Antibody Fv design against a polymerase beta nucleotidyltransferase domain-containing protein

Target sequence: MKDDLRREIESALREENFTLVKIILFGSRARGNHTSESDWDILIVVKEQLSPVKKRDIWLKIYRALHRKFPGNSFDIIIKSEQEFESEKSVVNTISSEAMKEGILL

Starting Fv: VH: EVQLVESGGDLVKPGGSLKLSCAASGFTIGDYTVSWVRQTPDKRLEWVATIYKGVNIGYYPDTVKGRFTISRDNAKNTLYLQMSSLKSEDTAMYYCTRLWRFGRPGGKQESYWGQGTSVTVSS VL: NIMMTQSPSSLAVSAGEKVTMNCKSSQSLVDLGDGKDPIAWYQQKPGQSPKLLIYWVSSRASGVPDRFTGSGSGTDFTLTISSVQTEDLAVYYCHQREFQFIYTFGGGTKLEIK

Here is the predicted structure of the unmutated complex.
């Protein structure tokens, strides 16, 4: 499933001319204390800067792709530019820093 | 039992500032995405802020962006809304909410709202 | 910038009558291809906070009576109360979640019981 997740996300990003930097699974599924009903908490880092409209459009495309491919699963998807991720990853209580602490690269 | 209790509403002058609080019980506030929704005197509901689980980054509509800041204190299990540059159109009942989430389509959902705290912006 | 328009703005009916109210969005919502649009309906009784009735277009929230039915697709959504009870006196709001944490509410439909 993790390999299929990566492929779906990468495909959706490529169709919209975004360059994937990394995908980080975080939250309970990364910690290993999840249930079958737990969300997949996924941070997607892209190279390009993101306008709010572009972020919404690619978020929606990925959300649709994942739920079509994996209909029994729940996904929380966060998209950040590389610039956002690098500036945030060492700041306490950000999504980027929590992903760095416990995340699994996909 | 999940409970949300808002406080800090007051009468303030235009241009003023106010900080609202929401004490959470029955769940750990840092584990959930939580929001502020306001109800204006004409009974319309308007979303004003959301903070994502595990972080201090807020999301806002254009109507309040730059003037309102959502935050939380995990040690006190409390959500905040810092409001500045207040306008008469900010007059409303402010609710702290745990709204439904964009998880699995068709998945079971629960929603929790506090009783609200009243903010009046008037000369 | 999705706008949600509800109609009618108010109505009055006798107990036992069927009520239909409508919600129209200015744009098509998230389309997953299976009829699961991110549309919810809230009920707010006088002096109370809003309460979730319907989510994902047609799913009833816990404890909501069978007389409440949600339907619709695309930009047009409907809440139906098959046999109105006196305790159903409330304002009803449609609501959608668009992108991540952007939420839009309709203007509400006030239901009165004659």
């Amino acid at each position: 499933m993790k390999d299929d997740l990566r492929r779906e996300i990468e495909s959706a990003l490529r169709e919209e001319n975004f360059t994937l930097v990394k995908i980080i699974l975080f939250g309970s599924r990364a910690r290993g204390n999840h249930t079958s009903e737990s969300d997949w908490d996924i941070l997607i880092v892209v190279k390009e800067q993101l306008s709010p409209v572009k972020k919404r459009d690619i978020w929606l495309k990925i959300y649709r792709a994942l739920h079509r491919k994996f209909p029994g699963n729940s996904f929380d998807i966060i998209i950040k530019s590389e610039q956002e991720f690098e500036s945030e990853k060492s700041v306490v209580n950000t999504i980027s820093s929590e992903a760095m602490k416990e995340g699994i690269l996909l | 039992e999940v409970q949300l209790v808002e406080s800090g509403g007051d009468l303030v002058k235009p241009g003023g500032s106010l900080k609202l609080s929401c004490a959470a019980s029955g769940f750990t506030i840092g584990d959930y995405t939580v929001s502020w929704v306001r109800q204006t005197p004409d009974k319309r509901l308007e979303w004003v802020a959301t903070i994502y689980k595990g972080v201090n980054i807020g999301y806002y509509p254009d109507t309040v962006k730059g003037r309102f800041t959502i935050s939380r204190d995990n040690a006190k299990n409390t959500l905040y809304l810092q409001m500045s540059s207040l306008k008469s159109e900010d007059t409303a009942m402010y609710y702290c909410t745990r709204l439904w989430r964009f998880g699995r389509p068709g998945g079971k959902q629960e929603s929790y709202w506090g009783q609200g705290t009243s903010v009046t912006v008037s000369s | 910038n999705i706008m949600m328009t509800q109609s009618p703005s108010s109505l009055a009916v006798s107990a036992g009558e069927k009520v239909t109210m409508n919600c129209k969005s200015s744009q098509s919502l998230v389309d997953l291809g299976d009829g699961k649009d991110p549309i919810a309906w809230y009920q707010q009784k006088p002096g109370q906070s809003p309460k979730l009735l319907i989510y994902w277009v047609s799913s009833r929230a816990s404890g909501v009576p069978d007389r409440f039915t949600g339907s619709g697709s695309g930009t047009d959504f409907t809440l139906t109360i098959s046999s109105v009870q006196t305790e159903d006196l409330a304002v009803y709001y449609c609501h959608q979640r668009e992108f991540q944490f952007i939420y839009t509410f309709g203007g509400g439909t006030k239901l009165e019981i004659k």

Structures and binding changes alike came from prediction, not from experiment. Numbering is sequential along each chain; binder residues are marked heavy or light, and all others belong to the target.

At one side of the site, heavy Lys53 formed salt bridges with Asp39, Asp41 and Asp76, while heavy Tyr52 lay against Ile78 and Ile95. At the other, a helix presented Arg56, Trp59, Leu60, Tyr63 and His67 to CDR-H3 and the light chain. Each candidate was made from, and compared with, the best design so far: the parent.

1. For heavy p.Asn56Tyr/light p.Glu98Asp, predicted affinity held steady. Heavy Tyr56 reached Glu98, and the backbone hydrogen bond with Asn93 passed to heavy Ile57. The shorter light Asp98 lost the salt bridge to Arg56. Gains and losses may have cancelled, and the parent stayed.

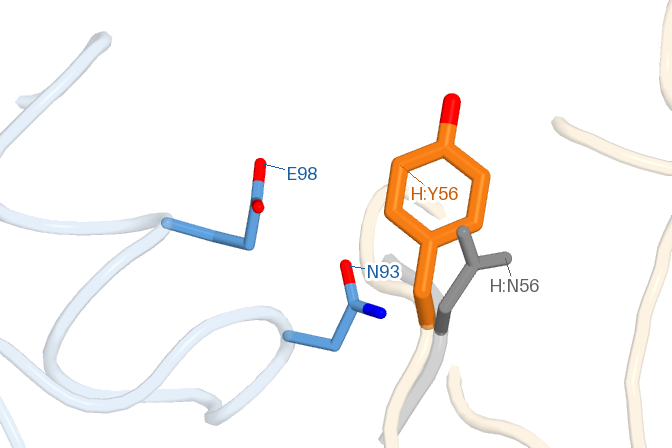
Heavy p.Asn56Tyr, old binder overlaid on the new pose, with the old side chain gray, the new orange, and target Asn93 and Glu98 blue. Here and below, any dashes link polar atoms that lie close in one sampled model; a bond that most other predictions lack is treated as absent in the text.

2. What heavy p.Arg101Ser/p.Phe102Thr did to modelled binding was essentially nothing. Heavy Ser101 gave up the Asp39 salt bridge, and heavy Thr102 touched Asp76 instead of Trp59 and Tyr63. New contacts, including a hydrogen bond from heavy Tyr52 to Asp41, perhaps compensated. Neither mutation was kept.

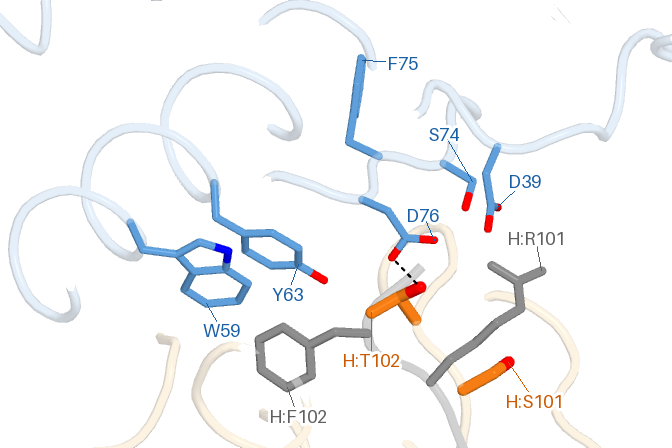
Heavy p.Arg101Ser/p.Phe102Thr with Asp39, Trp59, Tyr63 and Asp76.

3. With heavy p.Val55Met/p.Arg104Lys, the complex was predicted to be about as stable as before. Heavy Met55 traded Asn93 and Thr94 for Phe26 and Glu98, while heavy Lys104 exchanged contact with Gly72 and Asn73 for a backbone hydrogen bond to Ser74. This looked like an even trade, and the parent remained.

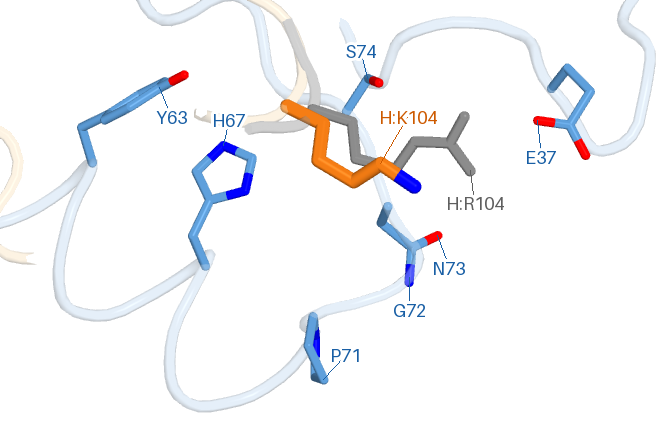
Heavy p.Arg104Lys with Gly72, Asn73 and Ser74.

4. For light p.Phe99Pro, computed affinity hardly moved. Proline lost Lys55 but still rested against Arg56 and Trp59, suggesting that an aromatic ring was dispensable at this CDR-L3 position. It was not carried forward.

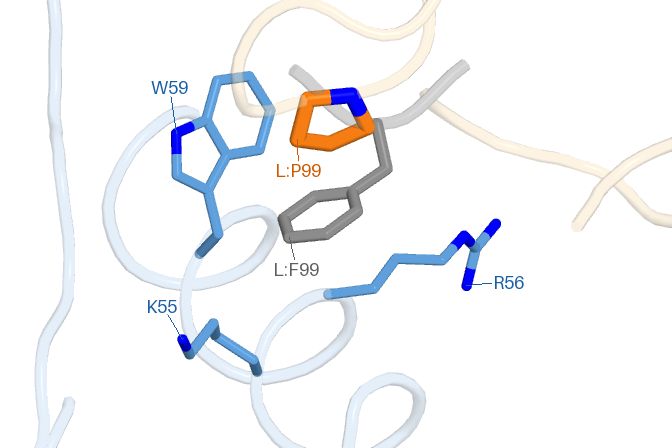
Light p.Phe99Pro with Lys55, Arg56 and Trp59.

5. The effect of heavy p.Gly106Tyr/light p.Leu32Tyr on predicted binding was a large improvement. In CDR-H3, heavy Tyr106 lay against His67 and Pro71, where glycine had made no lasting contact. In CDR-L1, light Tyr32 kept leucine's contact with Tyr63, added Trp59 and Leu60, and hydrogen-bonded to Arg56. Tyrosine can cover nonpolar surface while offering a hydroxyl, which plausibly suited this helix, though the mutations' shares could not be separated. This became the parent.

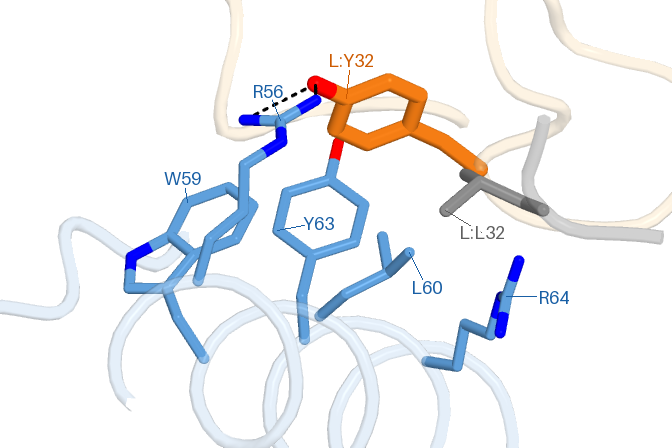
Light p.Leu32Tyr with Arg56, Trp59, Leu60 and Tyr63, old binder overlaid on the new pose.

6. Given heavy p.Val55Arg/p.Tyr106Gly, the complex was expected to be far less stable. Heavy Arg55 lost valine's contacts with Asn93 and Thr94 and brought positive charge near Lys80. Restoring heavy Gly106 removed the ring from His67 and Pro71. Both repulsion and lost packing could have contributed, and the candidate was dropped.

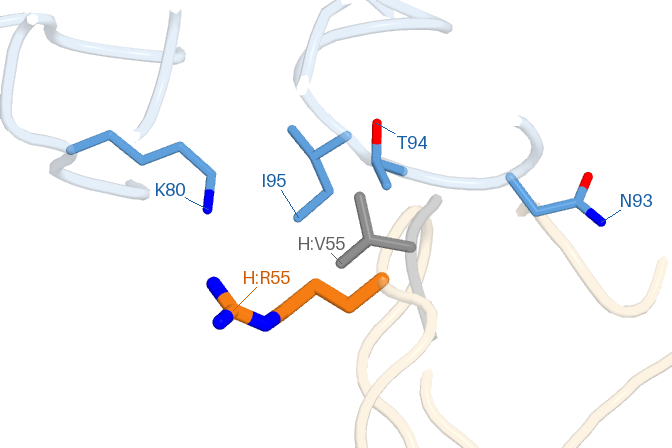
Heavy p.Val55Arg with Lys80, Asn93, Thr94 and Ile95, old binder overlaid on the new pose.

7. For heavy p.Arg101Tyr/p.Tyr106Gly, predicted affinity declined steeply. Heavy Tyr101 hydrogen-bonded to Asp76 but surrendered arginine's links to Asp39 and the Glu37 backbone. Heavy Gly106 again left His67 and Pro71. Since candidate 2 had tolerated losing heavy Arg101, the missing ring was the likelier cause, although the backgrounds differed. The parent stood.

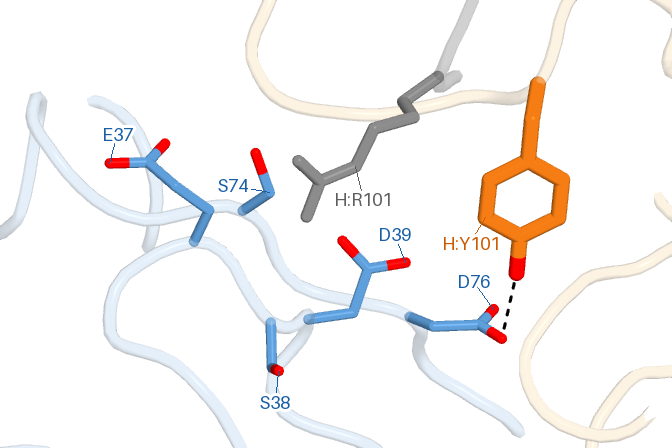
Heavy p.Arg101Tyr with Glu37, Asp39 and Asp76.

8. What heavy p.Val55Arg/p.Gly107Tyr did to computed binding was reduce it greatly. In the parent, heavy Val55 sat against Asn93, Thr94 and Ile95, and heavy Gly107 had no persistent partner. The candidate could not be placed reliably on the target, so contacts could not explain the loss. It was discarded.

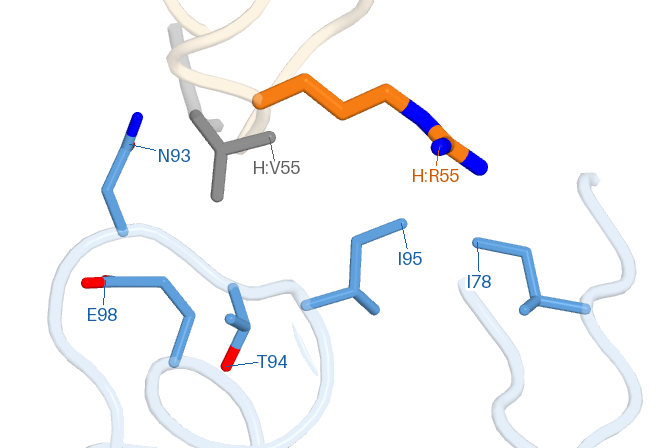
Heavy p.Val55Arg with Asn93, Thr94 and Ile95, the candidate overlaid on the parent's pose.

9. With heavy p.Ile57Leu, the modelled complex was about as stable as before. Leucine lost isoleucine's contact with Ile95, and its CDR-H2 neighbors loosened their hold on Asn93. These contacts apparently mattered little, and the parent was retained.

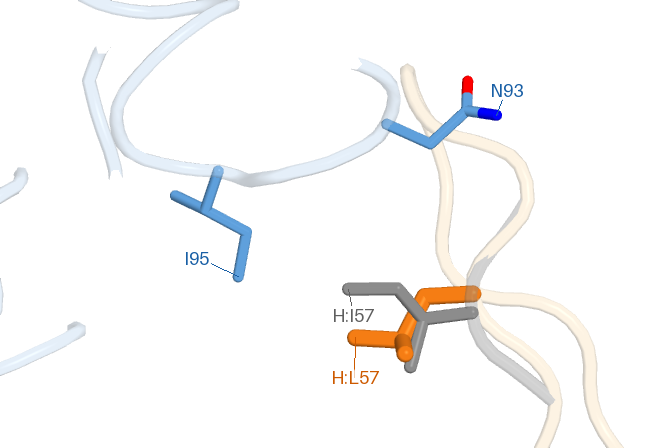
Heavy p.Ile57Leu with Asn93 and Ile95.

10. For heavy p.Gly54Asn, predicted affinity improved. Glycine had only grazed Glu98, whereas asparagine settled against Phe26 and hydrogen-bonded to Asp41. A small amide seemed well suited to the rim of the acidic cluster, outweighing heavy Val55's lost contact with Asn93. This became the parent.

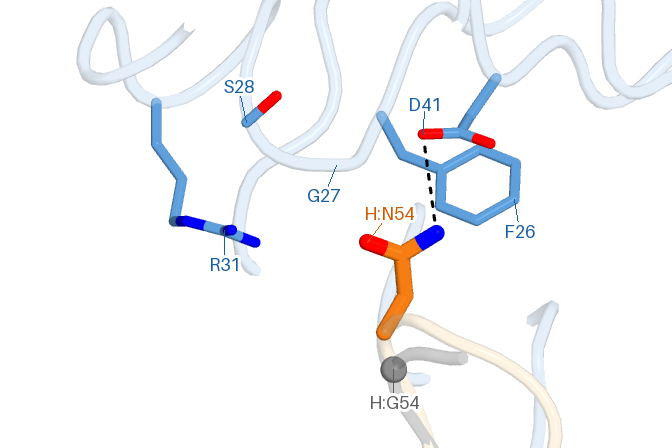
Heavy p.Gly54Asn with Phe26, Gly27, Ser28 and Asp41.

11. The effect of heavy p.Arg104Ser/light p.Ile102Pro was to reduce predicted binding. In this parent, heavy Arg104 formed a salt bridge with Glu37. Serine lost it, despite gaining contact with His67 and a backbone hydrogen bond to Ser74. Light position 102 had no stable target contact before or after, so suspicion fell on the heavy mutation. Neither was kept.

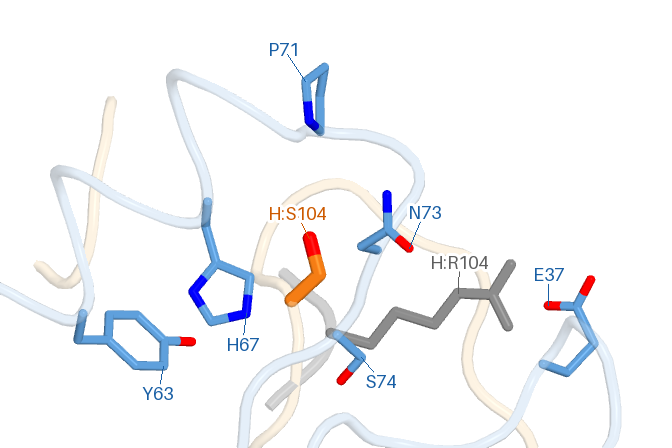
Heavy p.Arg104Ser with Glu37, His67 and Ser74.

12. Given heavy p.Tyr52Arg/light p.Gly33Arg, the complex was expected to be less stable. Heavy Arg52 turned tyrosine's hydrogen bond with Asp76 into a salt bridge and still lay against Ile78 and Ile95, although heavy Ile57 slipped off Ile95. Light Arg33 found no partner where glycine had brushed Arg64. Positive charge may have been unwelcome there, but the contacts gave no clear explanation. The parent stayed.

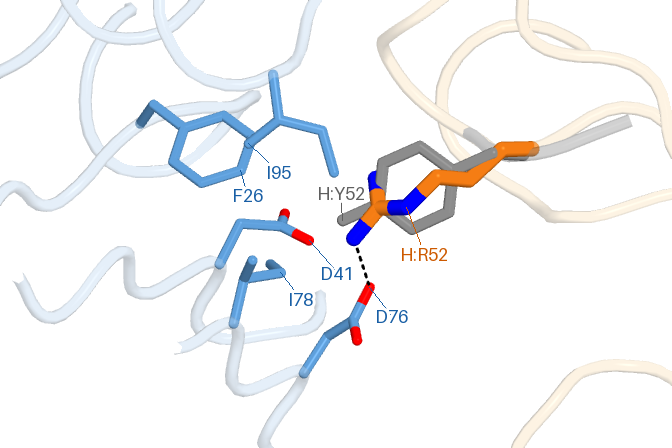
Heavy p.Tyr52Arg with Asp76, Ile78 and Ile95.

13. For heavy p.Arg104Ser alone, computed affinity declined. The Glu37 salt bridge disappeared again, as did heavy Arg101's hydrogen bonds to Ser74 and the Glu37 backbone. Serine was thus enough to account for the direction of candidate 11, probably because a short, neutral side chain could not sustain this network. It was dropped.

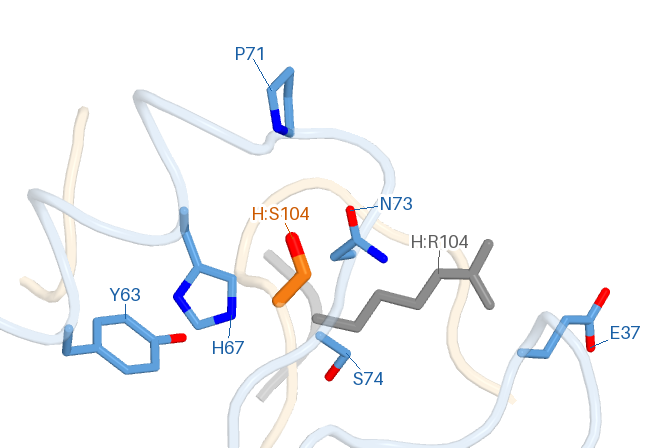
Heavy p.Arg104Ser with Glu37, His67, Asn73 and Ser74.

14. What heavy p.Lys53Arg/p.Arg104Tyr did to modelled binding was weaken it severely. Heavy Arg53 preserved the aspartate salt bridges but no longer packed against Asp41, and heavy Tyr104 replaced the Glu37 salt bridge with a hydrogen bond. The bulkier guanidinium may have fitted the cluster poorly, or the lost charge in CDR-H3 may have dominated. The parent remained.

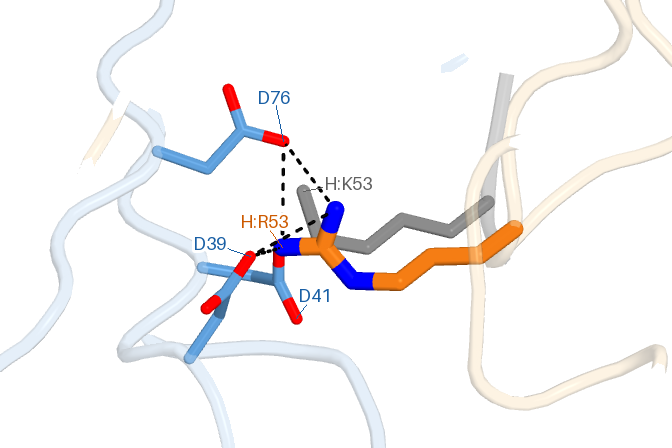
Heavy p.Lys53Arg with Asp39, Asp41 and Asp76.

15. With heavy p.Tyr106Asp, the complex was predicted to be far less stable. Tyrosine had rested on Pro71, whereas aspartate only skimmed His67, Pro71 and Gly72. Heavy Gly103 also lost its hydrogen bond to Ser74, and light Glu98 its salt bridge to Arg56. Together with the glycine reversions, this suggested that the position needed a broad packing surface. Tyrosine was retained.

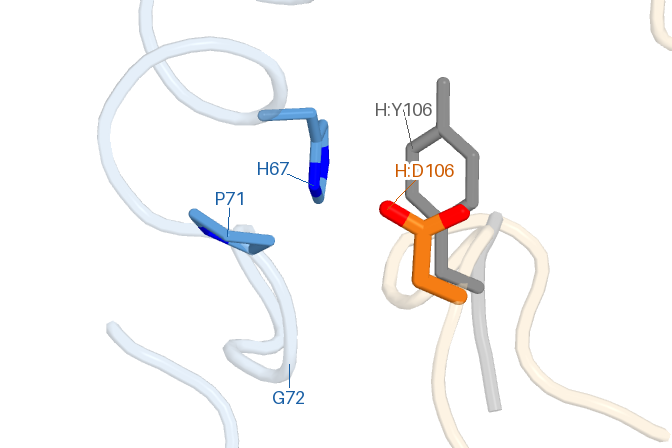
Heavy p.Tyr106Asp with His67, Pro71 and Gly72.

16. For heavy p.Gly30Arg/p.Tyr52Arg, predicted affinity improved. Where glycine had made no lasting contact, heavy Arg30 reached from CDR-H1 to form a salt bridge with Glu102, lying against Arg31 despite their like charges. Heavy Arg52 again paired with Asp76 and covered Ile78 and Ile95. The contrast with candidate 12 pointed to the accompanying mutations, but neither arginine was tested alone. Both were kept.

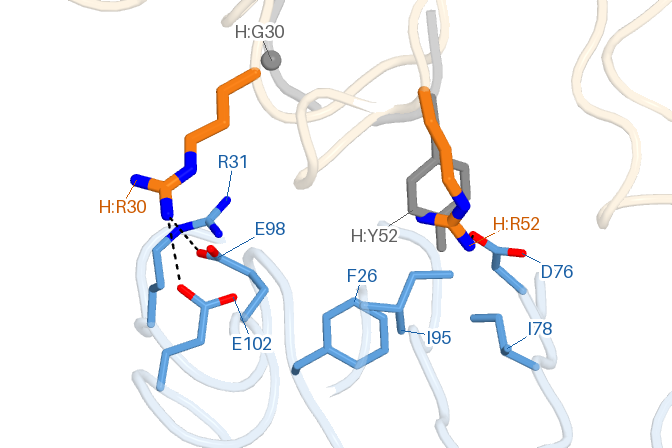
Heavy p.Gly30Arg/p.Tyr52Arg with Arg31, Asp76, Ile78, Ile95 and Glu102.

Candidate 16 was the best overall, with a confidently modelled interface and far better predicted binding than the start. It carried heavy p.Gly30Arg/p.Tyr52Arg/p.Gly54Asn/p.Gly106Tyr and light p.Leu32Tyr.

Final Fv: VH: EVQLVESGGDLVKPGGSLKLSCAASGFTIRDYTVSWVRQTPDKRLEWVATIRKNVNIGYYPDTVKGRFTISRDNAKNTLYLQMSSLKSEDTAMYYCTRLWRFGRPYGKQESYWGQGTSVTVSS VL: NIMMTQSPSSLAVSAGEKVTMNCKSSQSLVDYGDGKDPIAWYQQKPGQSPKLLIYWVSSRASGVPDRFTGSGSGTDFTLTISSVQTEDLAVYYCHQREFQFIYTFGGGTKLEIK

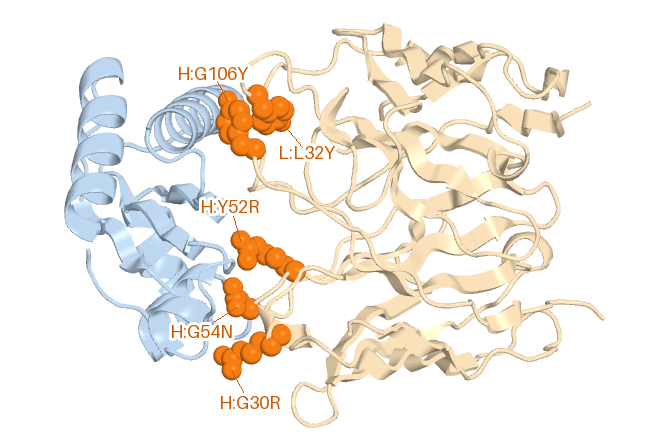
The whole final complex, target pale blue and binder pale orange, with side chains that differ from the start as orange spheres.

On the target's acidic surface, the predictions favored positive charges and hydrogen-bond donors: heavy Lys53 among the aspartates, heavy Asn54 between Phe26 and Asp41, and heavy Arg104 at Glu37. Heavy Arg30 and heavy Arg52, favored as a pair, engaged Glu102 and Asp76, while heavy Arg101 at Asp39 seemed more replaceable. Along the helix and its adjoining loop, they favored aromatic rings: heavy Tyr106 on His67 and Pro71 and, with less direct evidence, light Tyr32 across Trp59, Leu60 and Tyr63.

They argued against glycine or aspartate at heavy 106 and serine at heavy 104. Tyrosine at heavy 104 and arginine at heavy 53, heavy 55 or light 33 were also suspect, though seen only alongside other mutations. Added positive charge appeared useful where it could reach a target carboxylate, and best avoided near Lys80, where a compact hydrophobic residue such as heavy Val55 was the safer choice.